# Tuning a nanobody against molluscan Protein C10

The target is Protein C10 from Mollusca, possibly a single domain of it: MAAPLQHFSLQDCKNALSDVLDALKEGENFQRLEEAKISAGNDMLRTMQIVFPVATNIQMTVIERYGFPPDGEGIIRFTQAVKMYEKQDEEIQQLNHALKTLLIPSVTVVPSGPEQHNGS

The starting nanobody, numbered sequentially along its chain, is: QVQLVESGGGSVQAGGSLRLSCAASGVVSSVRTLGWFRQAPGKQREFVAAINLGIDIIYYADSVKGRFTITRDNAKNTMYLQMDSLKPEDTAVYYCNALSGPIPERTHTYWGQGTQVTVSS

In silico complex, binder last:
């Protein structure tokens, strides 16, 4: 499982995670994310449809600078590298936790369940 | 385009276990989020669990947390939902869900046909 990481060191991982966090917090990106979260509300399906794609697109742009293809495979490979380094580095654990917290605020199960919407 | 096929549903007594599978085919390299939803008769479809592949976030509905576990086998393009300590209120049709696309305005949502889970007292 080490082949995808031949040019992606522990320090690169820290830098990449920091860069992703910075990009997500940048004014225009942050506003796009907040608007998406408000639009999605407590609906996990809408969060998956609206919030995740905004965040993932920003993430793809950043990790491309670290040699990951800007697509689903690149994101998967980046995530695998983060999981590997997270096991051995507390700062990466903290950065990864911050990233996850930024993208998905607490989602509580609401008795009404996920809403259907986007009428035709 | 992505196709999803659920399997593993069935009938079980309360306290029992089932493992659902969701096999993905087609342009699976574009899939960024996988999830499980369920719909009981007369109720709206509700969220069960999801995994975001870009950040490796696994998220569970409170009603299943601690009892259900989502996992993935990337080599087989298959997602699993291990359901333990099943209760009658878990009775529903379970749907797997995938979102694909590189950007928000080109994100496509895919659903499987569903698999029935019935939990009797």
């Amino acid at each position: 499982m080490a082949a995808p990481l031949q040019h992606f060191s522990l320090q690169d991982c820290k830098n990449a995670l920091s860069d992703v966090l910075d990009a997500l917090k940048e004014g225009e990106n942050f506003q796009r994310l907040e608007e998406a979260k408000i639009s999605a509300g407590n609906d996990m399906l809408r969060t998956m449809q609206i919030v995740f794609p905004v965040a993932t697109n920003i993430q793809m742009t950043v990790i491309e600078r670290y040699g990951f293809p800007p697509d689903g495979e690149g994101i998967i490979r980046f995530t695998q590298a983060v999981k590997m380094y997270e096991k051995q580095d507390e700062e990466i654990q903290q950065l990864n936790h911050a990233l996850k917290t930024l993208l998905i605020p607490s989602v509580t199960v609401v008795p009404s369940g996920p809403e259907q919407h986007n009428g035709s | 385009q992505v196709q999803l096929v659920e399997s593993g549903g069935g009938s079980v007594q309360a306290g029992g276990s089932l493992r659902l599978s969701c096999a993905a085919s087609g342009v699976v390299s574009s899939v960024r989020t996988l999830g499980w939803f369920r719909q009981a008769p007369g109720k709206q479809r509700e969220f069960v669990a999801a995994i975001n592949l870009g950040i490796d976030i696994i998220y569970y509905a409170d009603s299943v947390k601690g009892r259900f576990t989502i996992t993935r086998d990337n080599a087989k393009n298959t997602m699993y939902l291990q359901m333990d300590s099943l209760k009658p209120e878990d009775t529903a049709v379970y749907y797997c869900n995938a979102l694909s696309g590189p950007i928000p305005e080109r994100t496509h949502t895919y659903w499987g046909q569903g698999t029935q889970v019935t939990v009797s007292s």

Every structure here, and every gain, loss or neutral effect, is a computational estimate rather than a measurement.

## CDR2 and the CDR3 prolines

The first variant carries Asn52Met in the binder's CDR2, where the asparagine rests against target Phe52. The swap is predicted to be binding-neutral, so the starting design remains the current lead. Methionine keeps the Phe52 contact and reaches target Leu103, but the binder repositions and its Asp56 loses a backbone hydrogen bond to target Lys100. The added nonpolar contact and the lost bond may roughly cancel.

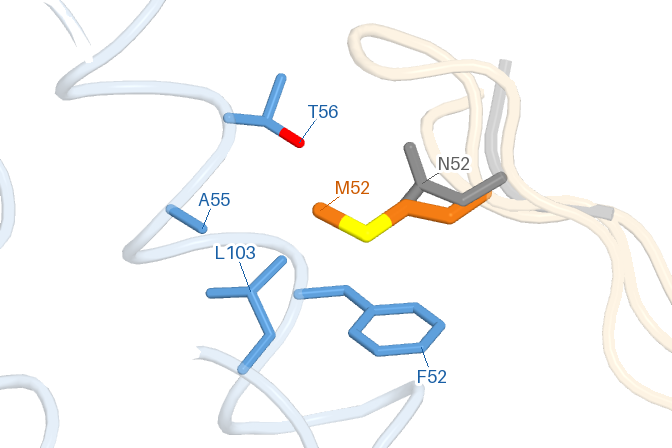
Asn52Met near target Phe52, Ala55, Thr56 and Leu103, with the old side chain in gray, the new one in orange and target residues in blue. In every panel, a dashed line is a polar contact in that particular model; a bond that most other predictions lack is treated as absent in the text.

Pro102Asn+Pro104Met replaces both prolines of CDR3. Pro102 only grazes target Asn57 and Met60, while Pro104 sits against target Pro53 and Val54. Bearing these substitutions, the binder is predicted to bind less strongly, and the pair is dropped. The model cannot place this variant reliably, so its contacts are unknown. Proline restricts the backbone, and removing both may loosen the loop, though neither swap can be singled out yet.

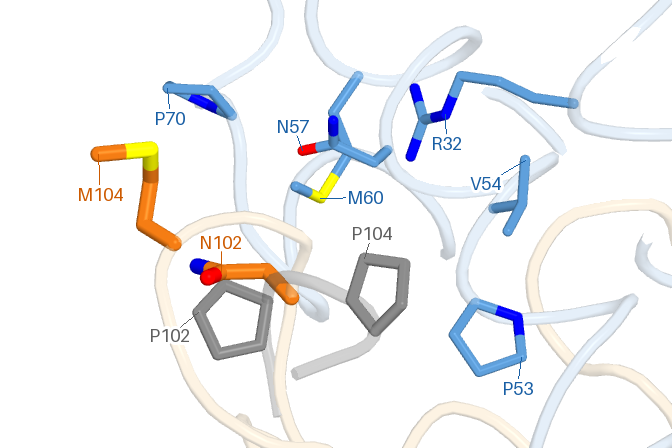
Pro102Asn+Pro104Met overlaid on the earlier design's pose, near target Pro53, Val54, Asn57 and Met60.

Back in CDR2, Ile55Thr alters a side chain that lies against target Leu99 and Leu103. Predicted binding by this variant trails that of the current lead, so Ile55 stays. Again no dependable arrangement emerges. Threonine is branched like isoleucine but smaller and more polar, and its hydroxyl is probably a poor partner for the target's leucines.

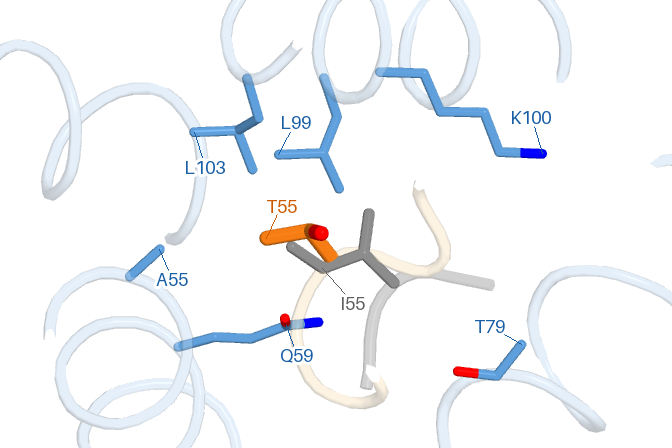
Ile55Thr near target Leu99, Lys100 and Leu103.

Pro104Met now appears alone, changing the ring that meets target Pro53 and Val54. Its predicted effect on binding is detrimental, and the proline is kept. The binder's placement is uncertain here too. This swap could therefore account for the earlier pair's loss without Pro102Asn, perhaps because flexible methionine cannot hold the loop in the same shape.

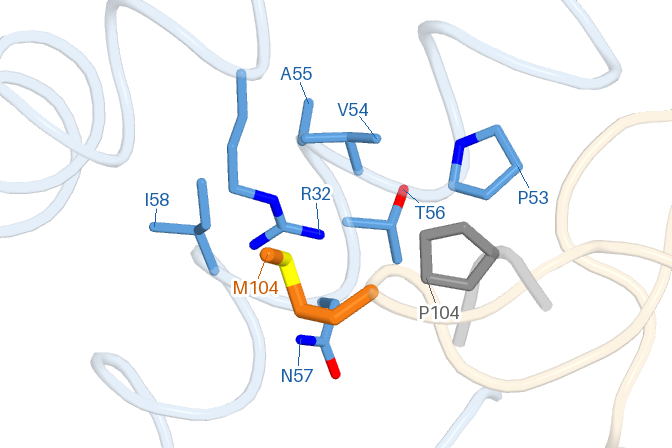
Pro104Met overlaid on the earlier design's pose, near target Pro53, Val54 and Asn57.

## Around target Thr79 and Phe52

Gly54Phe adds a side chain to a CDR2 residue whose backbone hydrogen-bonds to target Gln59 and Thr79. The swap is a large predicted gain for binding, and this variant becomes the current lead. The ring settles among target Thr56, Gly72, Ile75 and Ile76, keeping the Thr79 bond but not the one to Gln59. As the binder adjusts, its Arg32 gains a hydrogen bond to the backbone of target Met48. Binder Asp56 gives up its Thr79 contact and Lys100 bond, and binder Pro104 leaves target Val54. Covering a largely nonpolar patch that glycine cannot reach likely outweighs these losses.

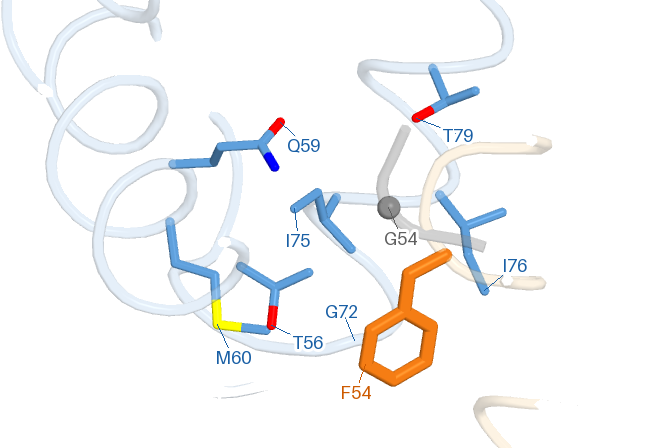
Gly54Phe near target Thr56, Gly72, Ile75, Ile76 and Thr79.

Tyr59Lys+Leu99Phe changes both CDR2 and CDR3. Binder Tyr59 lies against target Met44, Phe52 and Pro105, and binder Leu99 against target Met48 and Gln49. With both substitutions, the binder is expected to bind far less strongly, so neither is kept. The model finds no trustworthy complex. Lysine brings charge to a nonpolar surface and phenylalanine may crowd its neighbours, but this variant cannot separate the two effects.

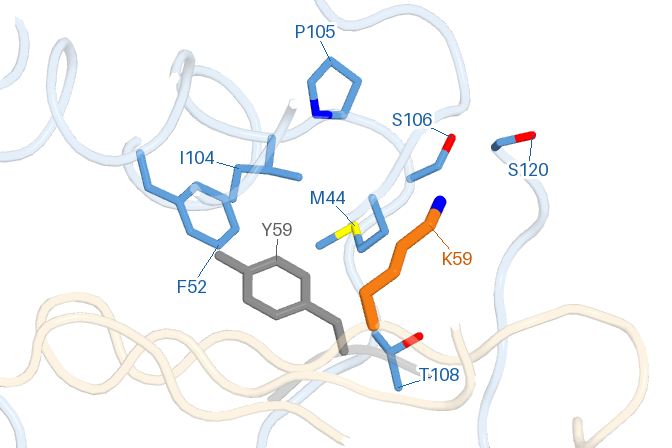
The Tyr59Lys swap near target Met44, Phe52, Ile104 and Pro105.

## Around target Asn57 and Lys100

Ile103Val shortens a CDR3 side chain that only brushes target Pro53 and Asn57. Modelled binding resembles that of the current lead, which stays in place. Valine retains just a faint touch on Pro53. So marginal a contact probably leaves little to lose.

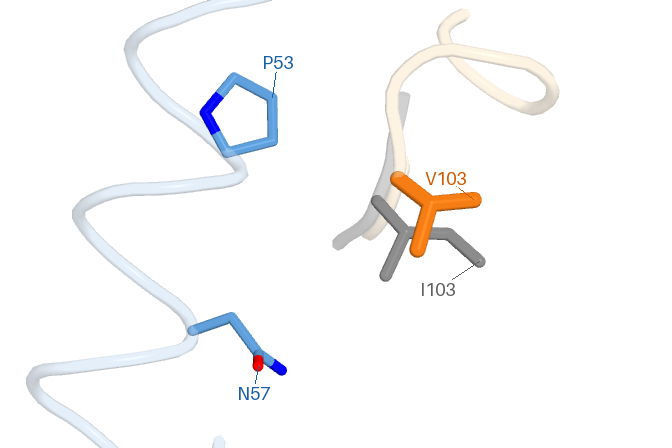
Ile103Val near target Pro53 and Asn57.

Next comes Ile57Ser+Pro102Leu. In CDR2, Ile57 contacts target Lys100 and Leu103, and in CDR3, Pro102 makes a backbone hydrogen bond to target Asn57. The predicted effect is strongly favorable, and both swaps enter the current lead. Leu102 keeps the Asn57 bond and adds contact with target Met60, while Ser57 touches only Lys100. The binder also reseats: its Ile55 meets Lys100, its Asp56 recovers the backbone bond to Lys100, and its Thr107 leans on target Gln49, though its Tyr59 leaves target Pro105. Leucine may supply useful nonpolar contact and the smaller serine may let CDR2 settle, but neither is tested alone, so the credit belongs to the pair.

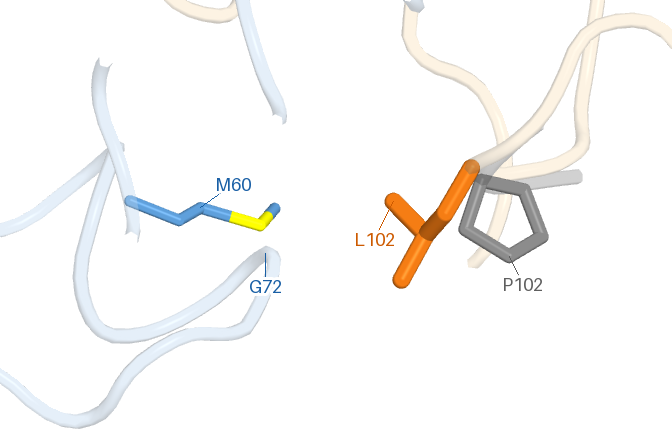
The Pro102Leu swap near target Met60 and Gly72.

Ile103Phe enlarges the binder side chain that still skims target Pro53 and Asn57. The swap is computed to be binding-neutral and is not carried forward. The ring makes firmer contact with Asn57, and binder Tyr59 gains a hydrogen bond to the backbone of target Lys100. However, binder Leu102 loses target Met60 and binder Pro104 loses target Ile50. With smaller and larger residues faring alike, position 103 seems to contribute little.

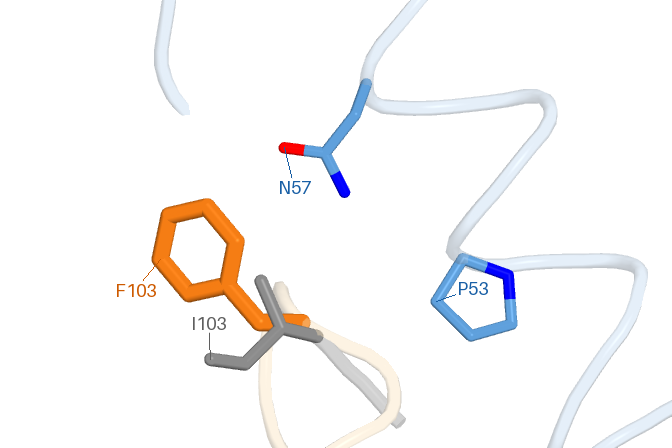
Ile103Phe near target Pro53 and Asn57.

## The CDR2 face

Tyr59Asp puts a short acidic side chain where the binder's tyrosine touches target Met44, Phe52 and Ile104. Bearing this substitution, the binder is predicted to bind much less strongly, and Tyr59 stays. Aspartate still meets Met44 and Ile104 but no longer Phe52. The binder moves, its Ile55 gaining target Leu103 while its Pro104 and Thr107 lose their packing against target Ile50 and Gln49. Losing the aromatic contact and placing a charge among nonpolar residues are both plausible costs.

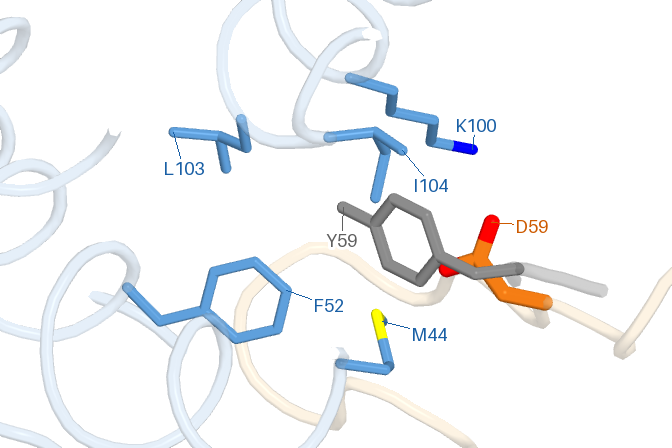
Tyr59Asp near target Met44, Phe52 and Ile104.

Tyr59Lys, now on its own, brings the opposite charge to the same Met44, Phe52 and Ile104 site. Its predicted binding falls far behind that of the current lead, and it is set aside. Lysine keeps Ile104 but turns toward target Ser106 and Val107, abandoning Met44 and Phe52. Binder Ile55 again gains target Leu103, and binder Pro104 loses target Ile50. Since both charges fare badly, the missing ring may be the common problem. This swap could also explain the loss with Tyr59Lys+Leu99Phe, leaving the effect of Leu99Phe unknown.

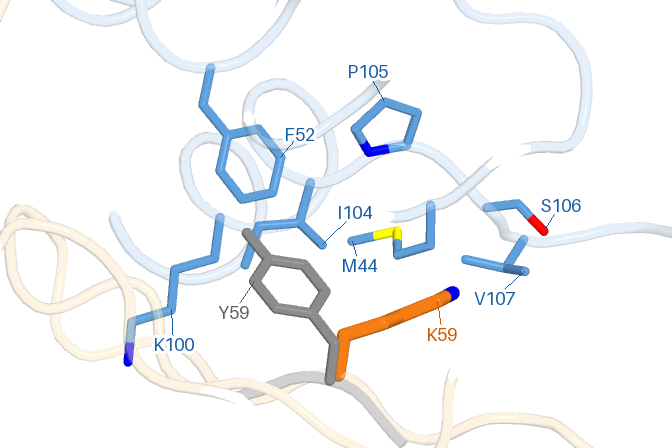
Tyr59Lys near target Met44, Phe52, Ile104, Ser106 and Val107.

Phe54Leu+Tyr59Asp replaces two aromatic residues. Binder Phe54 contacts target Thr56, Gly72, Ile75 and Ile76 and bonds to Thr79 through its backbone, while Tyr59 covers target Met44, Phe52 and Ile104. The computed effect is strongly detrimental, so the current lead is unchanged. Leu54 retains Ile75, Ile76 and the Thr79 bond, but Asp59 hardly reaches Met44 and Ile104. In the altered pose, binder Ile55 trades target Lys100 for Leu103 and Ile104, and binder Leu102 meets target Asp71. Binder Asp56 loses its Lys100 bond and its packing against target Lys83. Tyr59Asp alone gives a large predicted loss, so this result says little about leucine.

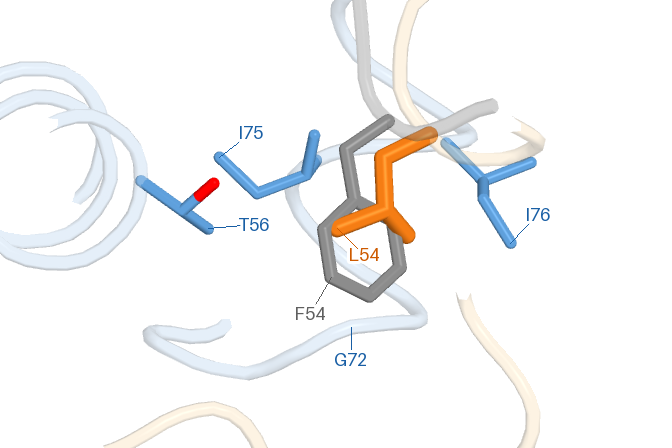
The Phe54Leu swap of this pair, near target Thr56, Gly72, Ile75 and Ile76.

Phe54Leu by itself removes the ring from target Thr56, Gly72, Ile75 and Ile76 while leaving binder Tyr59 intact. It is a predicted gain for binding and joins the current lead. Leucine keeps only the Ile76 contact and the backbone bond to target Thr79, and binder Pro104 parts from target Ile50 as the binder resettles. These reduced contacts do not explain the gain, although a smaller nonpolar group may fit with less strain. A helpful swap can evidently be masked by a harmful companion.

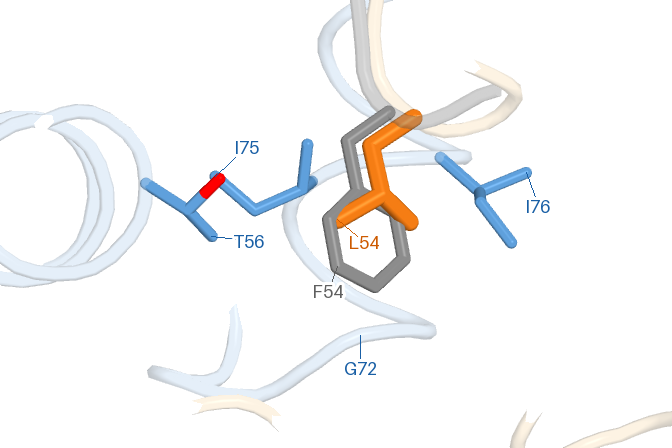
Phe54Leu alone, near target Thr56, Gly72, Ile75 and Ile76.

Asp56Pro changes a binder residue that lies against target Lys83, forms a salt bridge with it and makes a backbone hydrogen bond to target Lys100. With proline, the binder is expected to bind less strongly, so Asp56 is retained. The ring touches target Thr79 and Lys83, but both polar interactions vanish, and binder Leu54 loses target Ile76. Binder Thr33 gains target Phe52, and binder Ile55 gains target Ala55 and Leu103. These additions apparently cannot make up for a residue with neither a charge nor a backbone NH.

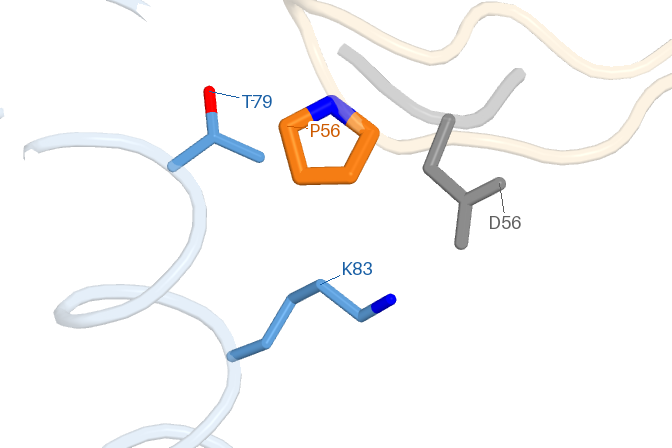
Asp56Pro near target Thr79 and Lys83.

Tyr59Val offers a small, uncharged replacement for the tyrosine, which in the current lead contacts target Met44, Phe52 and Ile104 and hydrogen-bonds to the backbone of target Lys100. Modelled binding trails far behind, and the tyrosine stays. Valine holds Met44 and Ile104 but loses Phe52 and the hydrogen bond. Charge therefore cannot be the whole explanation at this position. Aspartate, lysine and valine all lose Phe52, suggesting that tyrosine's reach and flat aromatic face matter.

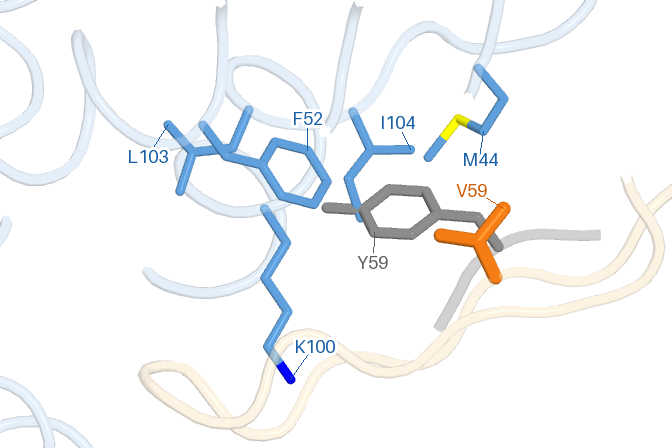
Tyr59Val near target Met44, Phe52, Lys100 and Ile104.

## The flanks of CDR3

In Asn97Val+Thr107Arg, one swap replaces an asparagine that lightly touches target Leu45 and Met48. The other replaces a threonine that rests on target Gln49 and hydrogen-bonds to its backbone. The predicted effect is neutral, and the pair is not adopted. Val97 makes no consistent target contact, and Arg107 leaves Gln49 for target Pro53. Binder Leu102 gains target Pro53 and Thr56, while binder Pro104 loses Pro53. The contacts seem to be redistributed without net benefit, though opposing effects of the two swaps cannot be excluded.

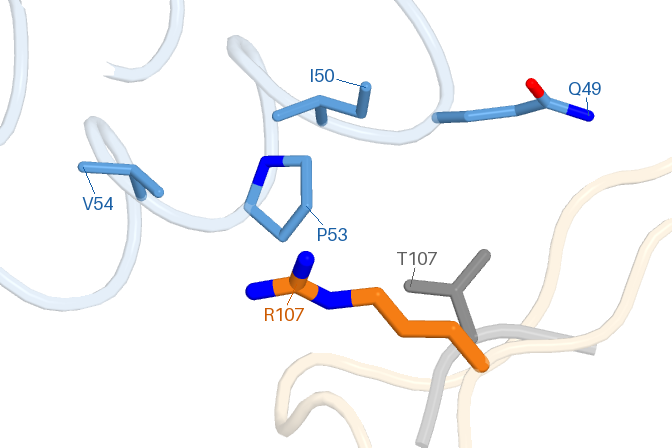
The Thr107Arg swap near target Gln49, Ile50, Pro53 and Val54.

## What the target wants

The best design carries Gly54Leu+Ile57Ser+Pro102Leu. It has a confidently modelled interface and is predicted to bind far better than the starting nanobody.

Its sequence is: QVQLVESGGGSVQAGGSLRLSCAASGVVSSVRTLGWFRQAPGKQREFVAAINLLIDSIYYADSVKGRFTITRDNAKNTMYLQMDSLKPEDTAVYYCNALSGLIPERTHTYWGQGTQVTVSS

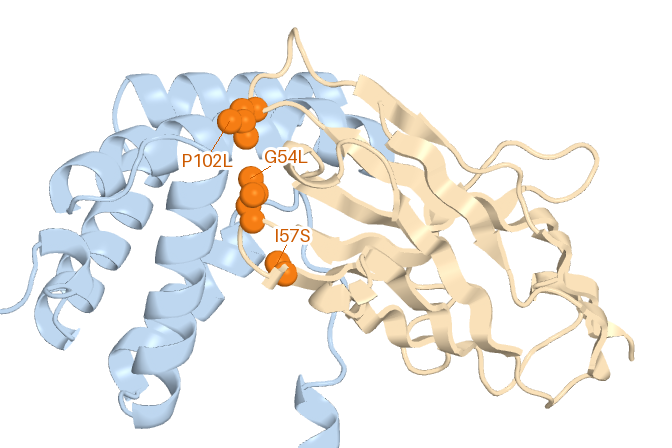
The final complex, with the target in pale blue, the binder in pale orange and the side chains that differ from the start as orange spheres.

The predictions favor a binder that covers the target's nonpolar patches while keeping polar anchors beside them, especially through CDR2. Binder position 54 does best with a hydrophobic side chain near target Ile76, leucine ahead of phenylalanine and glycine, along with a backbone bond to target Thr79. Position 55 prefers isoleucine to threonine, and Asp56 suits target Lys83 and Lys100. Position 59 is especially demanding, favoring a tyrosine that spans target Met44, Phe52 and Ile104.

Binder Ser57 and Leu102 are favored together, with the leucine against target Met60, and Pro104 is worth keeping beside target Pro53. Binder Phe37, Phe47, Leu99 and Trp111 cover the target's Met44, Leu45, Met48 and Gln49, though none is tested individually. Positions 52 and 103 tolerate the swaps tried, as do 97 and 107 when changed together.

The predictions argue against charged or small residues at binder position 59, threonine at 55, proline at 56 and methionine at 104. They also caution against pursuing contact for its own sake, since the side chain that fares best at position 54 touches less of the target than the one it replaces.